# Engineering an antibody Fv against a filarial BolA-like protein

The target is a BolA-like protein from Filarioidea, the filarial nematodes. The binding site spans a helical face, the neighbouring loops and a strand.

Target sequence: MNVTLQKKLEMALKPTHLSVEDFSDGCGLKFRLVIVSDSFDNKTTLASHRLVYDVLKEEMQAIHALEIKTYTPEKWNAIDESEKTKTVY

Starting Fv: VH: QVQLVQSGAEVKKPGASVKVSCKASGYSSNAIGTNWVRQATGQGLEWMGGMDLENGQTGYAQKFQGRVTMTTNTAISTAYMELSSLRSEDTAVYYCVRSYLKIPDGELLYWMDPWGQGTLVTVSS VL: QSVLTQPPSASGTPGQRVTISCSGSSSIIGGSDISWYQQLPGTAPKLLIYSDNKRPSGVPDRFSGSKSGTSASLAIGGLQSEDEADYYCAADEDSLDQWGVFGGGTRLTVL

This is the structural model for those sequences.
Amino acid sequence: MNVTLQKKLEMALKPTHLSVEDFSDGCGLKFRLVIVSDSFDNKTTLASHRLVYDVLKEEMQAIHALEIKTYTPEKWNAIDESEKTKTVY
Amino acid sequence: QVQLVQSGAEVKKPGASVKVSCKASGYSSNAIGTNWVRQATGQGLEWMGGMDLENGQTGYAQKFQGRVTMTTNTAISTAYMELSSLRSEDTAVYYCVRSYLKIPDGELLYWMDPWGQGTLVTVSS
Amino acid sequence: QSVLTQPPSASGTPGQRVTISCSGSSSIIGGSDISWYQQLPGTAPKLLIYSDNKRPSGVPDRFSGSKSGTSASLAIGGLQSEDEADYYCAADEDSLDQWGVFGGGTRLTVL
């Protein structure tokens, strides 16, 4: 699943940074995503999360929880390095 | 059990400005925005604009561009909407409302709840 | 003119089922999540339905939502006198200068 998510997100969104964290447990598959892409330019958080959701539409049928953080490269580069570590969660 | 409490009613003259506050109490980890919606007497609901709480971006309806500013003071969990160059047509009840996003069990869920109690702004000469 | 069209009024008697329509383009209705709000006289709107057909906690199951093609519908079964209110549909939009749009509203009278 992790490799599938990475490949789909890389192909569709061409991210400059991508983090896929698997935190699955006995309740099912759970993932945290940090995605930095120009695809999020001039989008609300809702629009950005919908874009990611649509890219992963097939995989969502098996995912119990998905946590997403989306950034433009400009926004990502403006964030303090300690904040980048915390935004993984 | 987030509650939104708005500032009290205001009476303004044409050409003035008004600043309505909206204080959130309680906690929610899924809040992604604060929206402002107004309603003139006997009229429908009209979206004015909002602030995205995750990316800090504001969006304003074209009708209000240049007259509206939406800001926050995160230290006191308070959002503000300021409307300038008031006209009689701006007489309305102004609501703040939170928006939420959650992705459980393969579904993307988005909703606007709760609403503040509303703030009546009356513009008269 | 709203891009979402509702009848200005609807009526029913206690115990009946009433349906309120919300019409729009196929792109708005099919491309957006539809929500419904109840506004009792003198009060703020209250969320009844989100994501087309979901009820928040505390909303009775006699309220239901659906959508098809160019139309969304709110159904109210077992109509009660306290259901007399204004009802608004809303669609979310993905543009920076329009995050949502409301229908014109429907005034429901319980006879």

Antibody residues are marked HC (heavy chain) or LC (light chain), and unmarked residues belong to the target. Numbering is sequential along each chain. All structures and binding effects are model predictions, so experiments might show something different.

Each mutant is built on the parent sequence, the best design so far, and replaces it only if predicted to bind better.

## 1. HC E54D, HC I103L and HC P104F

HC Glu54 rests on Thr45 and forms a salt bridge with Lys69. HC Ile103 lies against Tyr53, Leu66 and Ile68, while HC Pro104 grazes His64. The sequence containing these mutations is predicted to bind more loosely.

The shorter aspartate loses the salt bridge, the leucine contacts Met60 and Leu66, and the phenylalanine meets His64. HC Gly106 also loses its backbone hydrogen bond with Ile63. The missing charge pair may contribute, but no mutation is isolated.

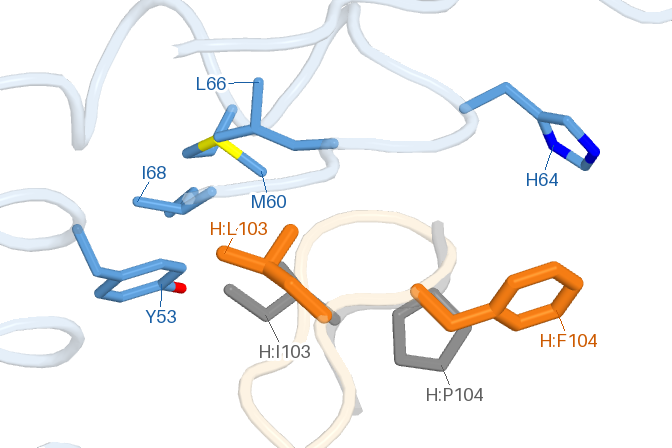
HC I103L and HC P104F, with old side chains gray and new ones orange, beside target Tyr53, Met60, His64, Leu66 and Ile68 in blue. Dashes in these pictures mark polar contacts in a single prediction; only those that persist from model to model count as bonds in the text.

## 2. HC D52S, HC E54W and LC W99N

HC Asp52 hydrogen-bonds to both the backbone and side chain of Thr45, HC Glu54 pairs with Lys69, and LC Trp99 leans on Thr44. The prediction is greatly reduced binding.

Serine keeps only the side-chain bond, the new tryptophan lies against Lys69 and Tyr71, and asparagine makes no steady contact. The added aromatic packing apparently cannot repay the combined losses.

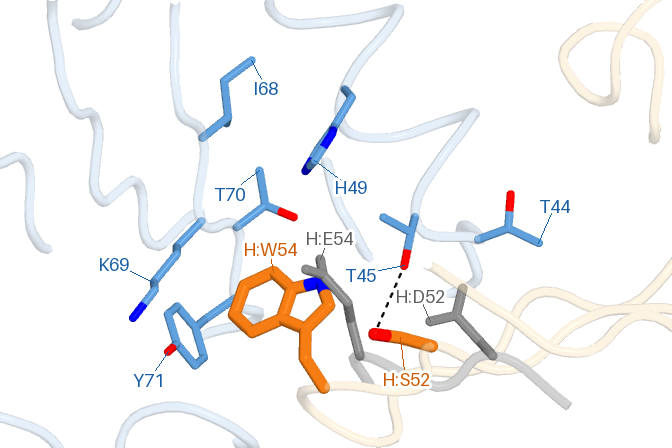
HC E54W and HC D52S near Thr44, Thr45, Lys69 and Tyr71.

## 3. HC L101V

HC Leu101, in CDR-H3, sits against His49. With valine swapped in, the Fv is modelled as a stronger binder, and this mutant becomes the parent sequence.

Valine retains the contact, and HC Glu54 gains a hydrogen bond to His49. The smaller side chain may leave the histidine room to reach this polar partner.

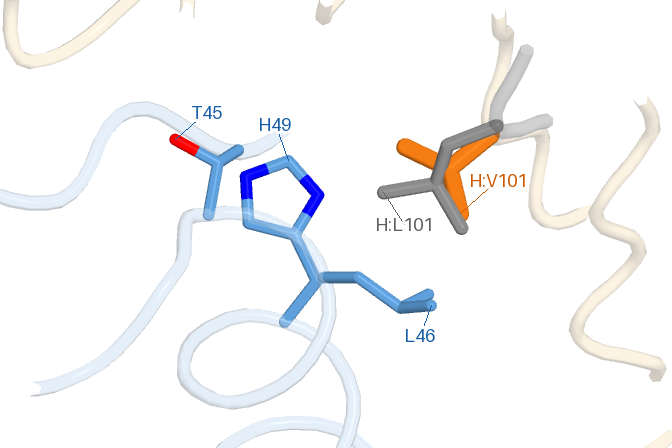
HC L101V beside Thr45, Leu46 and His49.

## 4. HC N55Y, HC P104N and LC D92Y

HC Asn55 hydrogen-bonds with Lys43 and Lys75, HC Pro104 brushes His64, and LC Asp92 contacts Leu46 and pairs with Arg50. For this mutant, predicted binding strength stays about the same.

HC Tyr55 packs broadly and hydrogen-bonds to Thr70, but HC Asn104 and LC Tyr92 scarcely reach the target. These gains may offset losses that include a salt bridge to Arg50.

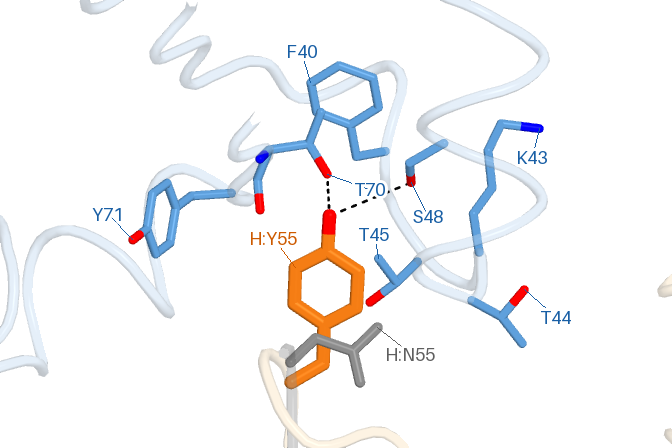
HC N55Y among Lys43, Thr44, Thr45, Thr70 and Tyr71.

## 5. HC Q57D, HC Y110G and LC W99T

HC Gln57 skims Asn42, Lys43 and Lys75, while HC Tyr110 rests on Leu46 and LC Trp99 on Thr44. Given these mutations, the Fv is expected to fall far short of the parent sequence in binding.

No reliable bound arrangement emerges. Removing two aromatic supports is a plausible cause, although the new charge could also matter.

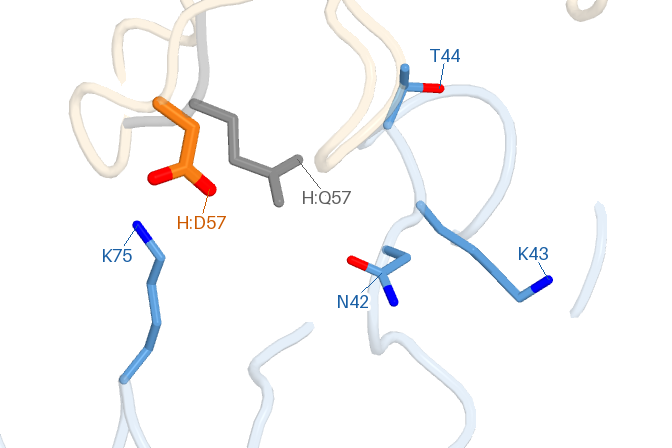
HC Q57D, laid onto the parent sequence's pose, near Asn42, Lys43, Thr44 and Lys75.

## 6. HC D52H

HC Asp52, in CDR-H2, holds Thr45 by its backbone and its hydroxyl. The sequence containing histidine here is predicted to bind far more loosely.

The Fv can no longer be placed with confidence. A compact carboxylate can accept hydrogen bonds from adjacent donors, a geometry that the bulkier imidazole probably cannot reproduce.

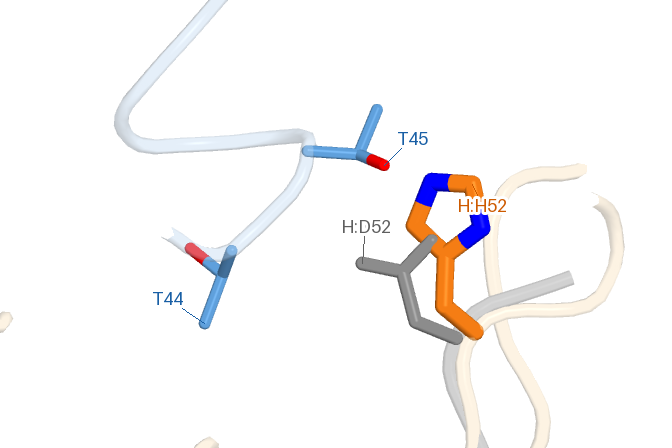
HC D52H, laid onto the parent sequence's pose, beside Thr44 and Thr45.

## 7. LC D33F

LC Asp33, in CDR-L1, forms a salt bridge with Arg50. The prediction for phenylalanine is essentially no effect on binding.

The ring settles against Arg50, and this packing may compensate for the lost charge pair, especially as LC Asp92 and LC Asp94 still engage the arginine.

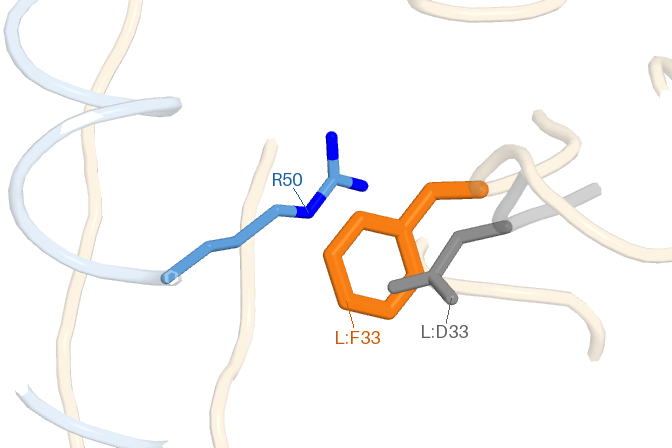
LC D33F beside Arg50.

## 8. HC D52V, HC L108I and LC L96V

HC Asp52 bonds to Thr45, HC Leu108 lies against Arg50 and Tyr53, and LC Leu96 touches Asn42 and Lys43. With all three replaced, the Fv is modelled as a much weaker binder.

Its position on the target is uncertain. Valine's side chain cannot hydrogen-bond to Thr45, which makes HC D52V a suspect, but the other mutations may share responsibility.

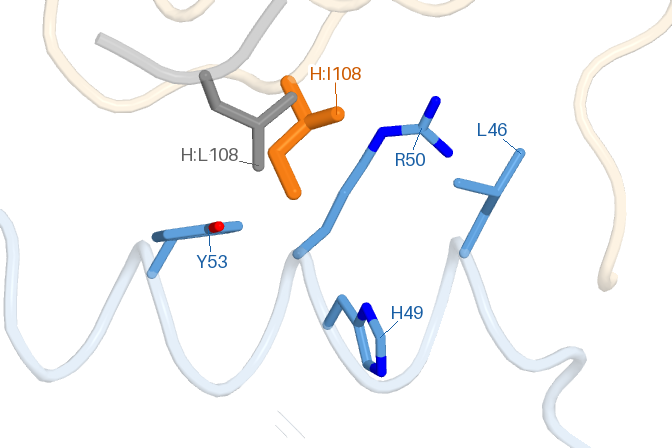
HC L108I with Leu46, His49, Arg50 and Tyr53.

## 9. HC G106I

HC Gly106, in CDR-H3, uses its backbone to hydrogen-bond with Tyr53 and Ile63. For the isoleucine mutant, predicted binding strength shrinks sharply.

No dependable complex is obtained. Glycine permits close approach and unusual backbone angles, and a β-branched side chain could obstruct either.

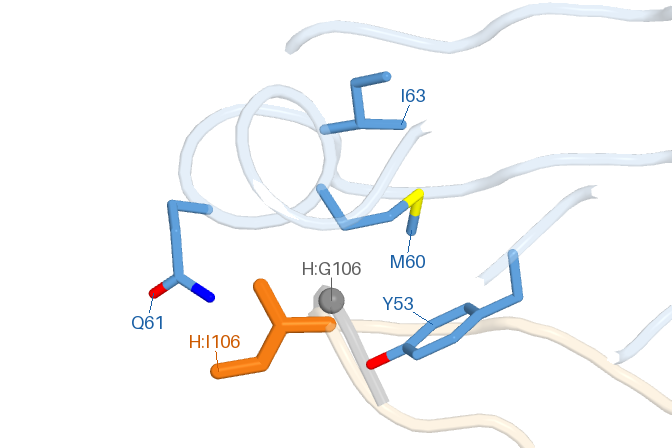
HC G106I with Tyr53, Met60, Gln61 and Ile63.

## 10. HC G106A

Alanine adds a methyl group to the same glycine beside Tyr53 and Ile63. This mutant is expected to fall short of the parent sequence in binding.

It keeps the Tyr53 bond and touches Met60, but loses the backbone bond with Ile63. Even a small side chain seems to disturb the loop's fit.

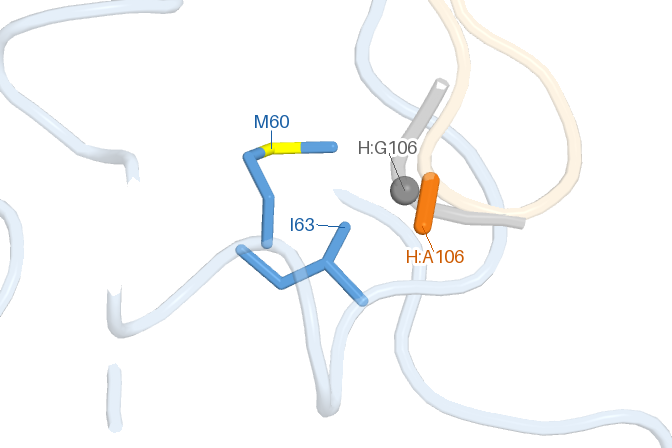
HC G106A beside Met60 and Ile63.

## 11. HC I103L, HC P104F and LC L96P

HC Ile103 contacts Tyr53, Leu66 and Ile68 and shares a backbone hydrogen bond with Leu66. HC Pro104 grazes His64, and LC Leu96 rests on Asn42 and Lys43. The sequence containing these mutations is predicted to bind more tightly and becomes the parent sequence.

HC Leu103 keeps the old contacts and adds Met60, HC Phe104 covers His64 and Ala65, and LC Pro96 largely withdraws. Broader hydrophobic packing may outweigh the loss of the bond between HC Gly106 and Ile63. Mutant 1 shares both HC mutations, so its different outcome could reflect HC E54D or the absence of HC L101V or LC L96P.

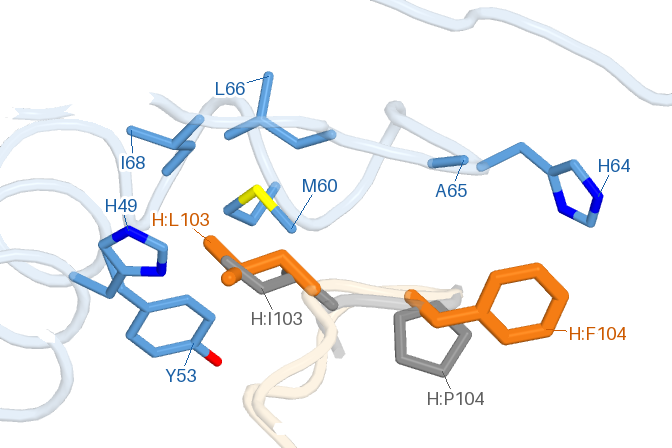
HC I103L and HC P104F among Tyr53, Met60, His64, Ala65, Leu66 and Ile68.

## 12. HC L103Y

HC Leu103 nestles among Tyr53, Met60, Leu66 and Ile68. The prediction for tyrosine is reduced binding.

Tyrosine reaches Ile63 and Ala65 and hydrogen-bonds to the Met60 backbone, but gives up Ile68 and the backbone bond with Leu66. The larger ring probably displaces the loop from the target strand.

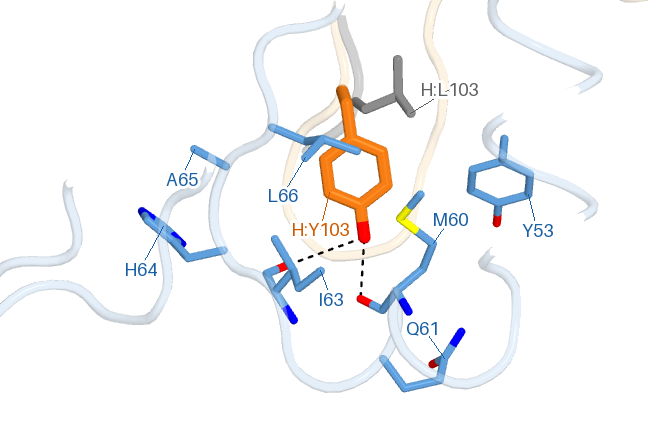
HC L103Y among Tyr53, Met60, Ile63, Ala65 and Leu66.

## 13. HC N55K

HC Asn55 hydrogen-bonds to the Lys43 backbone. With lysine swapped in, the Fv is modelled to bind much like the parent sequence.

Lysine bonds instead to Ser48 and the Phe40 backbone and lies along Thr44, while LC Asp92 loses its salt bridge. The exchange appears roughly even.

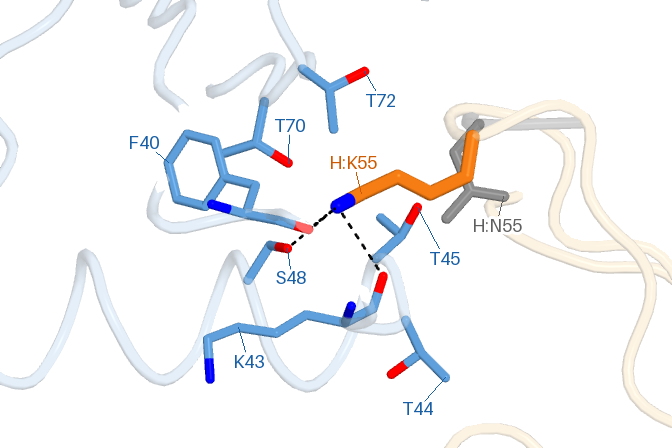
HC N55K near Phe40, Lys43, Thr44 and Ser48.

## 14. HC L108M

HC Leu108 lies across His49, Arg50 and Tyr53 on the target helix. For the methionine mutant, computed binding strength declines.

Methionine touches the same residues, so the contacts do not explain the difference.

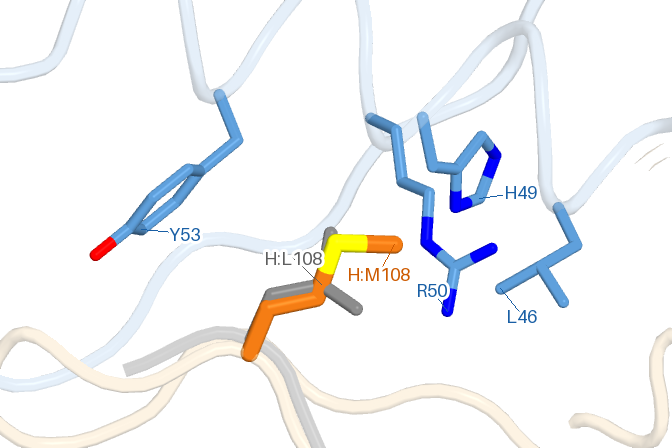
HC L108M against Leu46, His49, Arg50 and Tyr53.

## 15. LC D92N

LC Asp92, in CDR-L3, touches Leu46 and forms a salt bridge with Arg50. Given asparagine, the Fv is expected to roughly equal the parent sequence in binding.

The neutral amide only brushes Arg50. As in mutant 7, the remaining aspartates may suffice.

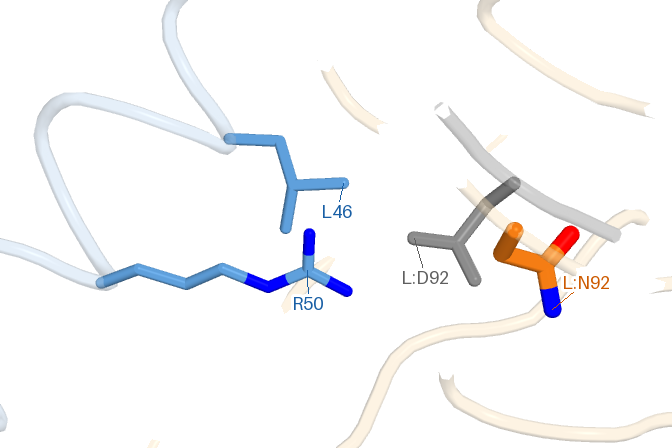
LC D92N near Leu46 and Arg50.

## 16. HC L108I

This mutation, part of mutant 8, now acts alone on the leucine facing His49, Arg50 and Tyr53. The resulting sequence is predicted to bind more loosely.

Isoleucine keeps His49 and Arg50 but loses Tyr53. Together with the methionine result, this suggests that leucine's shape matters beyond its hydrophobicity.

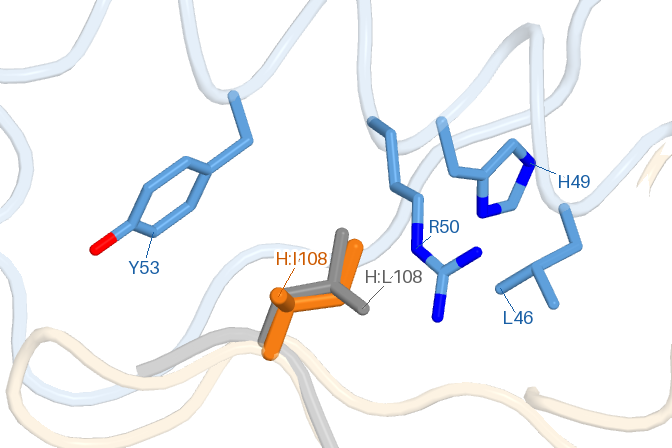
HC L108I beside Leu46, His49, Arg50 and Tyr53.

## 17. HC Q57I

HC Gln57, in CDR-H2, makes only glancing contact with Lys43. With isoleucine swapped in, the Fv is modelled as a stronger binder, and the mutation is kept.

Isoleucine lies against Asn42 and Lys43. HC Asp52 gains contact with Thr44 and HC Leu103 with His49, although HC Glu54 loses its His49 bond and its packing against Lys69. A nonpolar side chain may suit the aliphatic portion of Lys43.

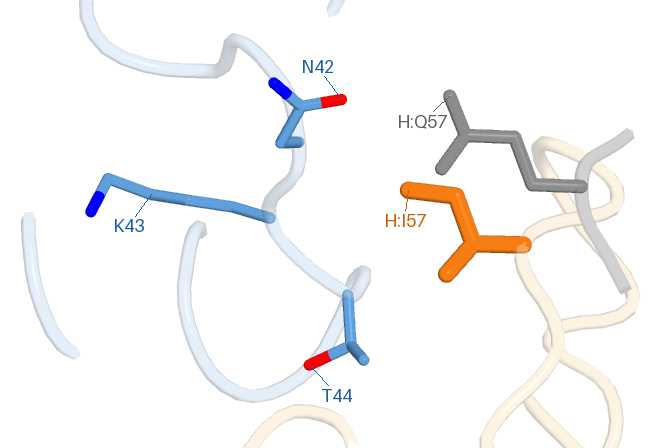
HC Q57I beside Asn42, Lys43 and Thr44.

## The resulting design

Mutant 17 is the best overall. It carries HC Q57I, HC L101V, HC I103L, HC P104F and LC L96P, has a confidently modelled interface, and is predicted to bind far better than the starting Fv.

Final Fv: VH: QVQLVQSGAEVKKPGASVKVSCKASGYSSNAIGTNWVRQATGQGLEWMGGMDLENGITGYAQKFQGRVTMTTNTAISTAYMELSSLRSEDTAVYYCVRSYVKLFDGELLYWMDPWGQGTLVTVSS VL: QSVLTQPPSASGTPGQRVTISCSGSSSIIGGSDISWYQQLPGTAPKLLIYSDNKRPSGVPDRFSGSKSGTSASLAIGGLQSEDEADYYCAADEDSPDQWGVFGGGTRLTVL

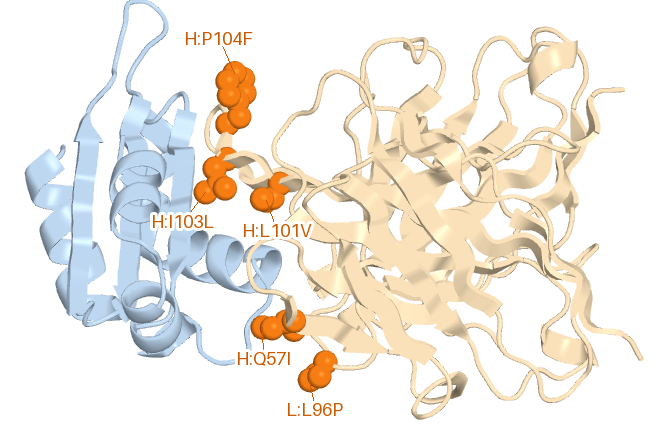
The final complex, with the target pale blue, the Fv pale orange and side chains that differ from the start as orange spheres.

## What this target wants from a binder

The predictions favor a closely fitted hydrophobic CDR-H3: valine at HC 101 against His49, leucine at HC 103 among Tyr53, Met60, Leu66 and Ile68, and leucine at HC 108 across the helix. HC Phe104 and LC Pro96 are supported only in combination with HC Leu103.

They also favor aspartate at HC 52 to hold Thr45, glycine at HC 106 for close backbone approach, and isoleucine at HC 57 beside Lys43. Keeping HC Glu54, HC Tyr110 and LC Trp99 seems prudent, although none is varied alone. HC 55 appears tolerant, and the acidic cluster around Arg50 can spare either LC Asp33 or LC Asp92.

The changes to avoid, on these predictions, are replacing HC Asp52, adding a side chain at HC 106, enlarging HC 103 to tyrosine, and exchanging HC Leu108 for methionine or isoleucine.